# Minibinder variants against a GnaT-family acetyltransferase

The target, a GnaT-family acetyltransferase from Eubacteriales: MDFIVREAKLSDLDNILKLWRELSVDQLGKDNYYKGSLEFNCGDRQIKESIINDNCGIFVVEYNEEIHGFVEVWINRKDFAFEHNDYAYILHYYINENGRNVRNIFSIIYHLYKIAEEWAISKGKPYIISDAFEHNERIVKFLRRVGVSKYKTRMVRKI

The starting minibinder, 75 residues long: LSKPLKELMEDLEDFYREHGISEKEVDKLAKDYIKYIKKTLPDVDLKNVEVGTPDYDKLLKATADFINEYEKELN

Co-folded model of the target and the binder:
Amino acid sequence: MDFIVREAKLSDLDNILKLWRELSVDQLGKDNYYKGSLEFNCGDRQIKESIINDNCGIFVVEYNEEIHGFVEVWINRKDFAFEHNDYAYILHYYINENGRNVRNIFSIIYHLYKIAEEWAISKGKPYIISDAFEHNERIVKFLRRVGVSKYKTRMVRKI
Amino acid sequence: LSKPLKELMEDLEDFYREHGISEKEVDKLAKDYIKYIKKTLPDVDLKNVEVGTPDYDKLLKATADFINEYEKELN
């Protein structure tokens, strides 16, 4: 499958929002603790602001004139464990079902990650950090394959 | 072969098995993959490459390139 990865444009907004909503629905179905907003309109304004924000990189994978996935990466976030903003944070990484069902999916996943990593490097960040839910075994495996190590574990108990 | 390279090769094999490729074709894929890696990365020590190093990054990119070329040949 011939594909491209590129920076998101404002004209991509509706397509990115569709993917963001799919990610949110998928998370609700897999995570007993997730209370994502049922009003998807809140996400509309946030994603629009993210596309034009200089501290955010949004990149898309496109083929057959459709966007099938996106990555959203942020810089200059505050973290008490790091007194300086020395890392880029992948907030969202999503490829929809149609995008996952191609023979060259490994190459698509790799290049979507690499464009985000290259952007973080261009911003002078020596680290890239992402969170992955434990039930997302394929994403966790991929992150290990690209060299992302476990850093911190969030643990939860219902009381 | 190093553990990281073996793991990459196993991931590719498993993915193609899930997509209905026969064991004979999976075996050919594995052989072709190793030939490709040796040809494109002659300066990388494939017995000792470690995740998180520049040599491993070259391996990841070559793997992505191989899969794109292989997918084209199947079509």

The site comprised a target helix bearing Ile105, Phe106, Ser107 and Tyr110, the preceding loop with Arg103 and Asn104, a second helical stretch with Lys141, Arg145 and Val146, and the N-terminus. The binder approached it mainly through helices 1 and 3. All structures and binding effects described here were computed, and none was measured. Each variant was compared with the incumbent, the best design up to that point.

1. E7Y had a neutral predicted effect. On binder helix 1, Glu7 had rested against target Arg145 and formed a salt bridge with it. Tyrosine kept the contact without the charge pairing, suggesting that this bridge was dispensable in the starting design, which remained the incumbent.

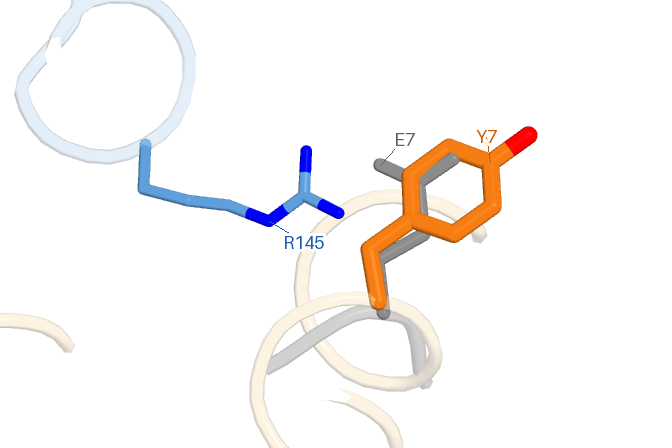
E7Y beside target Arg145, with the old side chain in gray, the new one in orange and the target in blue. Here and below, any dashes link polar atoms that lie close in one sampled model; the text counts only contacts that most of the models share.

2. For A64K, the predicted effect was negative. Ala64, on binder helix 3, had sat against target Ser107 and Tyr110. The variant could not be placed reliably on the target, so its contacts were unknown, but a long, charged side chain was plausibly hard to accommodate where a methyl group had been.

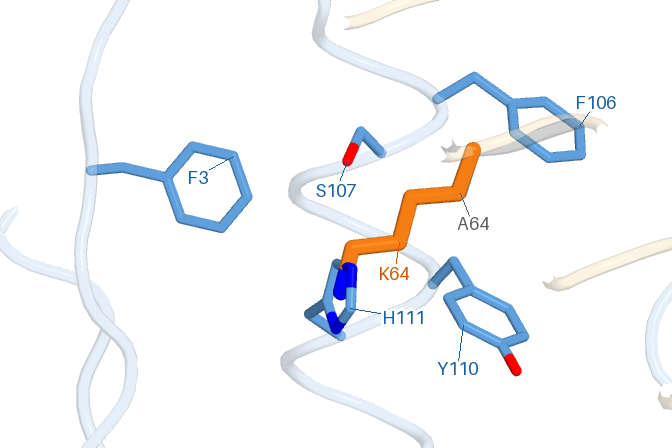
A64K overlaid on the incumbent's pose, among target Phe3, Phe106, Ser107, Tyr110 and His111.

3. N68M/E71D made no appreciable difference to the prediction and was not kept. On binder helix 3, Met68 replaced the hydrogen bonds from Asn68 to target Asn104 and Ser107 with packing against both and against Phe3. The binder's Asp71 retained the glutamate's hydrogen bond to the target Met1 backbone and formed a salt bridge with Arg103. Gains and losses may have cancelled.

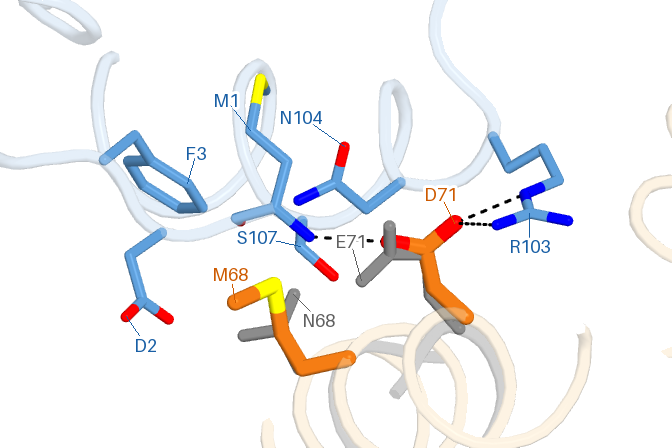
N68M/E71D with target Met1, Asp2, Phe3, Arg103, Asn104 and Ser107.

4. The predicted effect of E7K was neutral. Lysine still lay against target Arg145, although the salt bridge was gone and like charges were now neighbors. The starting design thus appeared to tolerate even a charge reversal here. Glu7 stayed.

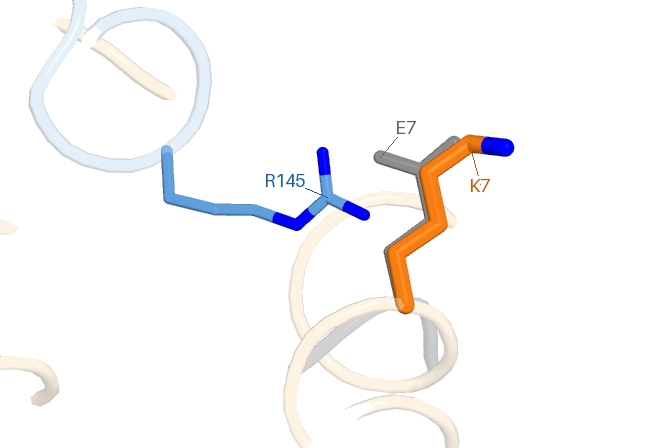
E7K next to target Arg145.

5. L12F/I67R had a negative predicted effect. Leu12, on binder helix 1, had made no consistent target contact, while Ile67, on helix 3, had touched target Asn104. No dependable binding geometry emerged for the variant. Either larger residue could have disturbed the fit, and their effects could not be separated.

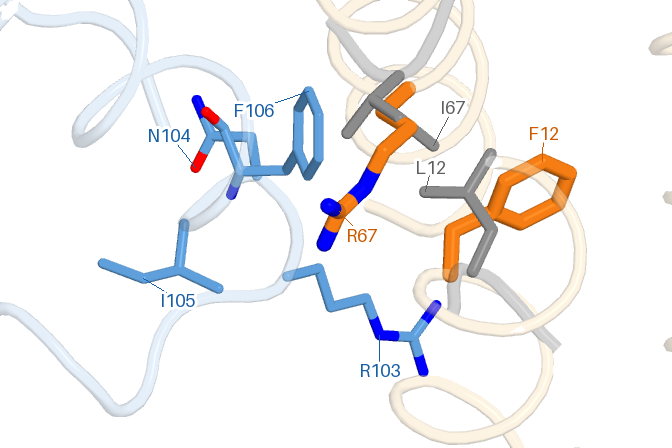
L12F/I67R superimposed on the incumbent's pose, near target Arg103, Asn104, Ile105 and Phe106.

6. With F15Y, the prediction was essentially unchanged. Phe15, on binder helix 1, had contacted target Arg103 and Ile105, whereas tyrosine reached only Ile105. The added hydroxyl found no hydrogen-bond partner on the target, and the starting design stood.

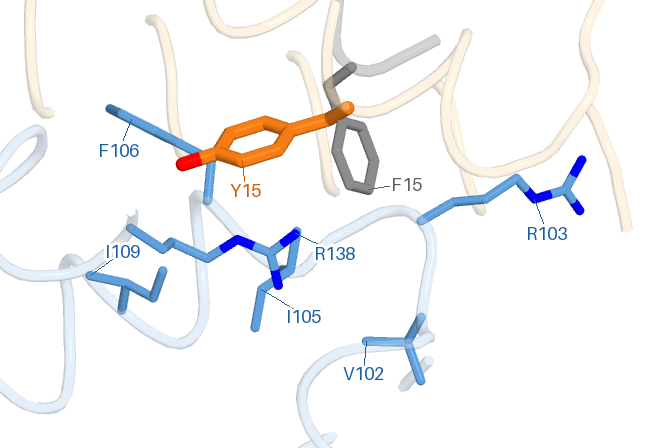
F15Y among target residues including Arg103, Ile105 and Phe106.

7. I21D produced a positive predicted effect and became the incumbent. In a binder loop, Ile21 had only grazed target Arg103; aspartate formed a salt bridge with it. A carboxylate probably suited this positively charged neighbor better than a hydrocarbon did. Nearby contacts shifted too: binder Leu12 and Phe15 met target Phe106, and target Arg103 gained binder His19 as a partner while losing Phe15 and Leu74.

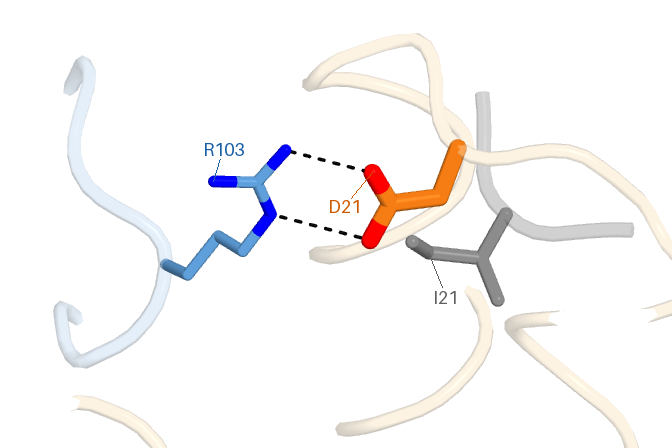
I21D beside target Arg103.

8. The predicted effect of D21W was negative, so Asp21 was retained. The mutation replaced the loop's charge partner for target Arg103 with a bulky, neutral ring. Losing the salt bridge was a likely cause, though the variant's placement was too uncertain to show what tryptophan did instead.

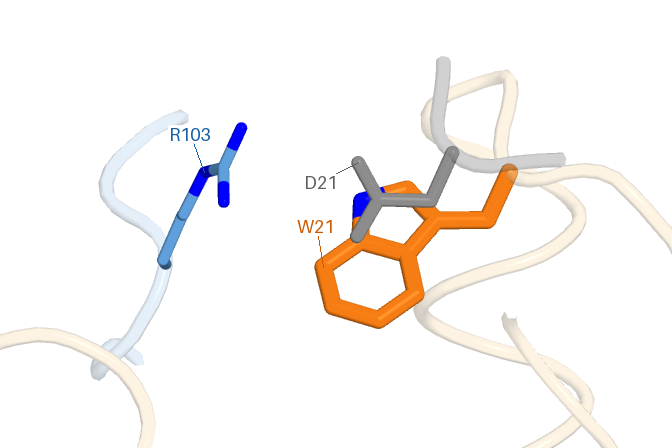
D21W beside target Arg103.

9. E71A/L74N had a large positive predicted effect, and both mutations joined I21D in the incumbent. On binder helix 3, Ala71 lay against target Arg103 and Asn104, as the glutamate had. Neither leucine nor asparagine at binder loop position 74 held a lasting target contact, and binder Lys61 lost touch with target Tyr110. These contacts did not explain the gain, and neither mutation was tested alone.

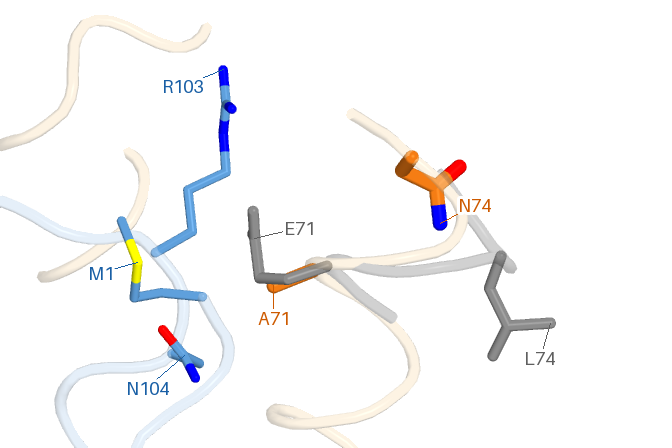
E71A/L74N with target Met1, Arg103 and Asn104.

10. H19Q was neutral in its predicted effect and was set aside. His19, on binder helix 1, had leaned on target Val102 and Arg103; glutamine hydrogen-bonded to Arg103 instead. Among other shifts, binder Tyr16 gained a hydrogen bond to the Arg103 backbone, while the binder's Ala64 backbone lost one to target Ser107. The exchange appeared roughly even.

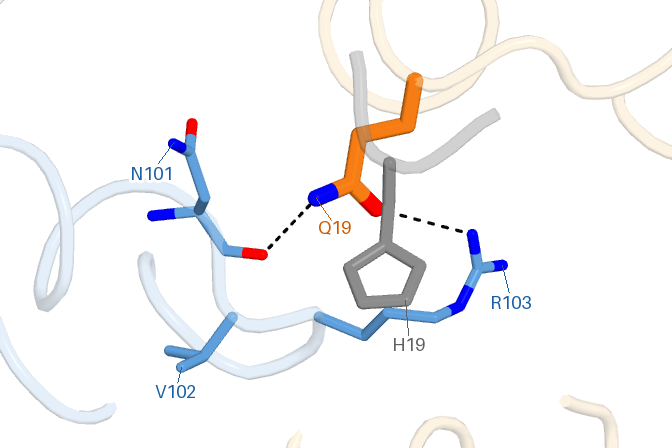
H19Q alongside target Asn101, Val102 and Arg103.

11. For F15I/A64I, the predicted effect was negative. Binder Ile15 touched target Arg103 and Ile105, where phenylalanine had touched Ile105 and Phe106. Binder Ile64 kept alanine's contacts with target Phe106, Ser107 and Tyr110 but lacked its backbone hydrogen bond to Ser107. Binder Leu12 and Thr63 also parted from Phe106. Crowding at position 64 was a possible cause, although this pair alone could not establish it.

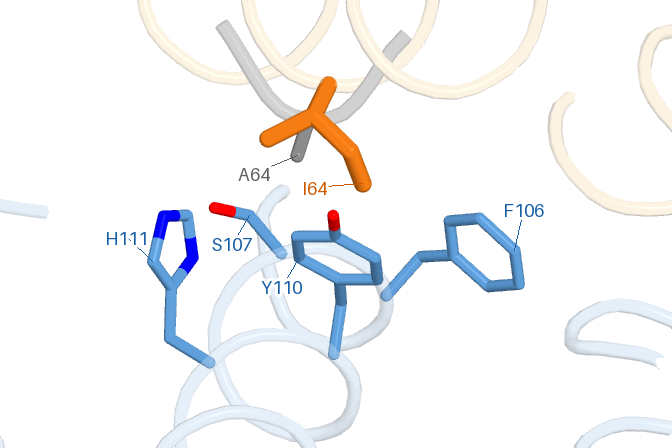
A64I against target Phe106, Ser107, Tyr110 and His111.

12. H19Y/A64L carried a large negative predicted effect. Binder Tyr19 preserved histidine's contacts with target Val102 and Arg103. Binder Leu64 kept the same neighbors as alanine but lost the backbone hydrogen bond to target Ser107, and binder Leu8, Leu12 and Thr63 all came away from target Phe106. Extra bulk at position 64 may have propped the surfaces apart, though a contribution from Tyr19 could not be excluded.

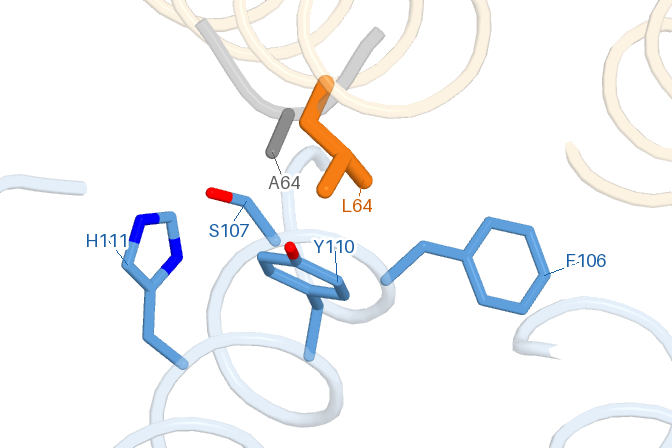
A64L against target Phe106, Ser107, Tyr110 and His111.

13. D21N/L60F was negative in its predicted effect. Binder Asn21 made a hydrogen bond to target Arg103 in place of the salt bridge. On binder helix 3, Phe60 added target Phe106 and Arg145 to leucine's partners, Tyr110 and Val146. Broader contact therefore did not ensure a better design; the missing charge, the larger ring or both may have been responsible.

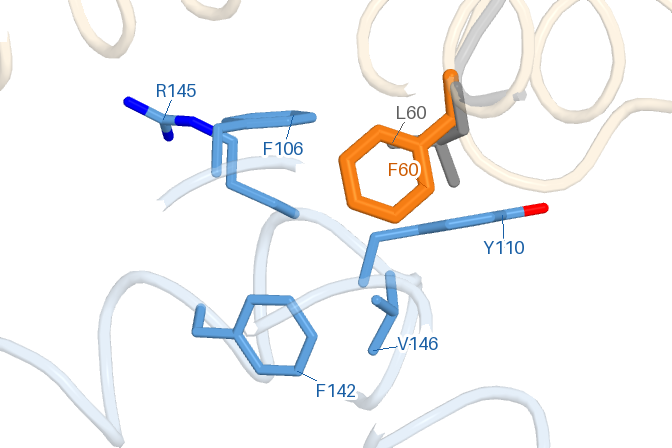
L60F among target Phe106, Tyr110, Phe142, Arg145 and Val146.

14. With E7R, the predicted effect was negative. Arginine stayed against target Arg145 without a salt bridge, binder Phe15 moved from target Phe106 to Arg103, and binder His19 lost target Val102 and Arg103. Because tyrosine and lysine had been tolerated at position 7, charge alone was an insufficient explanation. The wider rearrangement, or the different incumbent, may have mattered.

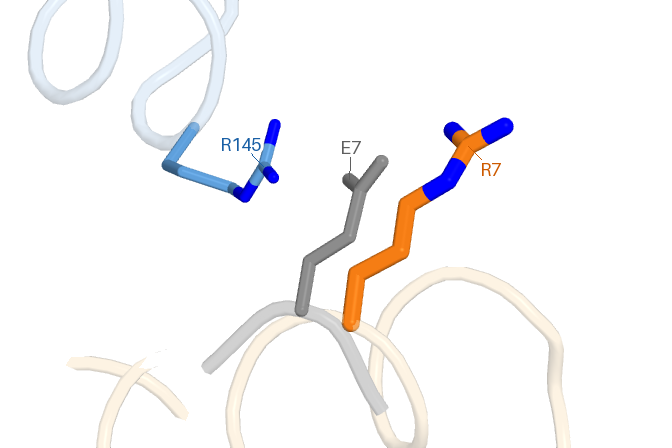
E7R next to target Arg145.

15. F15W left the prediction about level, and the incumbent held. Tryptophan kept phenylalanine's contact with target Ile105, gave up Phe106, reached Arg100 and Arg103, and hydrogen-bonded to the Val102 backbone. Binder His19 gained hydrogen bonds to target Asn101 and Arg103 but lost its packing against Val102. The larger ring's reach brought no evident net benefit.

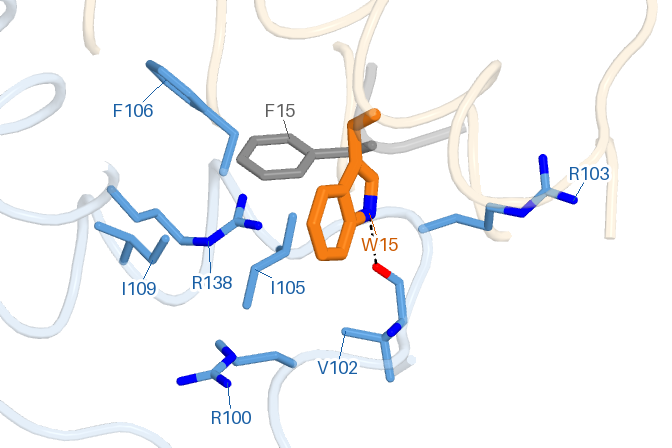
F15W with target residues including Arg100, Val102, Arg103, Ile105 and Phe106.

16. F15I on its own had a positive predicted effect and was adopted. Isoleucine retained target Ile105 and exchanged Phe106 for Arg103, while binder His19 gained hydrogen bonds to target Asn101 and the Val102 backbone. The smaller, branched side chain may have let helix 1 settle better against the target loop. Since variant 11 came from the same incumbent, this result pointed to A64I as the liability in that pair.

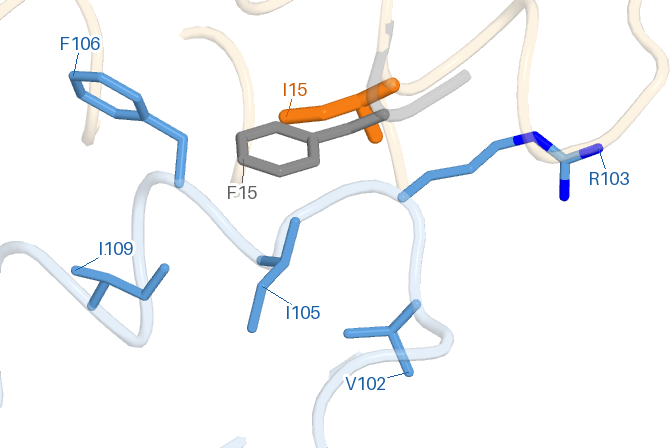
F15I among target Val102, Arg103, Ile105, Phe106 and Ile109.

The best design overall was F15I/I21D/E71A/L74N. Its predicted effect relative to the start was strongly positive, and its interface was modelled with confidence.

Final sequence: LSKPLKELMEDLEDIYREHGDSEKEVDKLAKDYIKYIKKTLPDVDLKNVEVGTPDYDKLLKATADFINEYAKENN

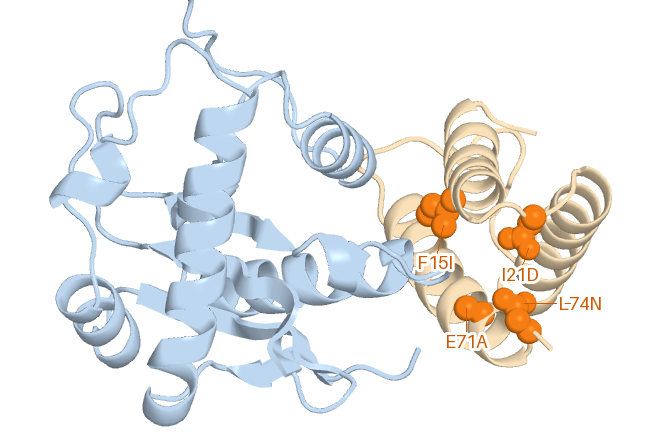
The final complex, with the target in pale blue, the binder in pale orange and side chains that differ from the start as orange spheres.

The predictions favored a close fit around target Phe106 and Tyr110, supplied by binder Leu8, Leu12, Leu60, Thr63 and Ala64. At the target loop around Arg103, they favored aspartate at binder position 21 and isoleucine over the aromatic residues tried at 15, with His19 providing hydrogen bonds. Binder Ala71 and Asn74 were favored as a pair, for reasons that remained unclear. Charge pairs completed the modelled interface: binder Glu7, Asp11 and Glu18 faced the target's basic patch of Arg138, Lys141 and Arg145, and binder Lys72 met target Asp2, though of these only Glu7 was varied. The clearest things to avoid were enlarging binder Ala64 and removing the charge of Asp21, since every variant that did either had a negative predicted effect. Arginine at position 7 and the L12F/I67R combination were also disfavored.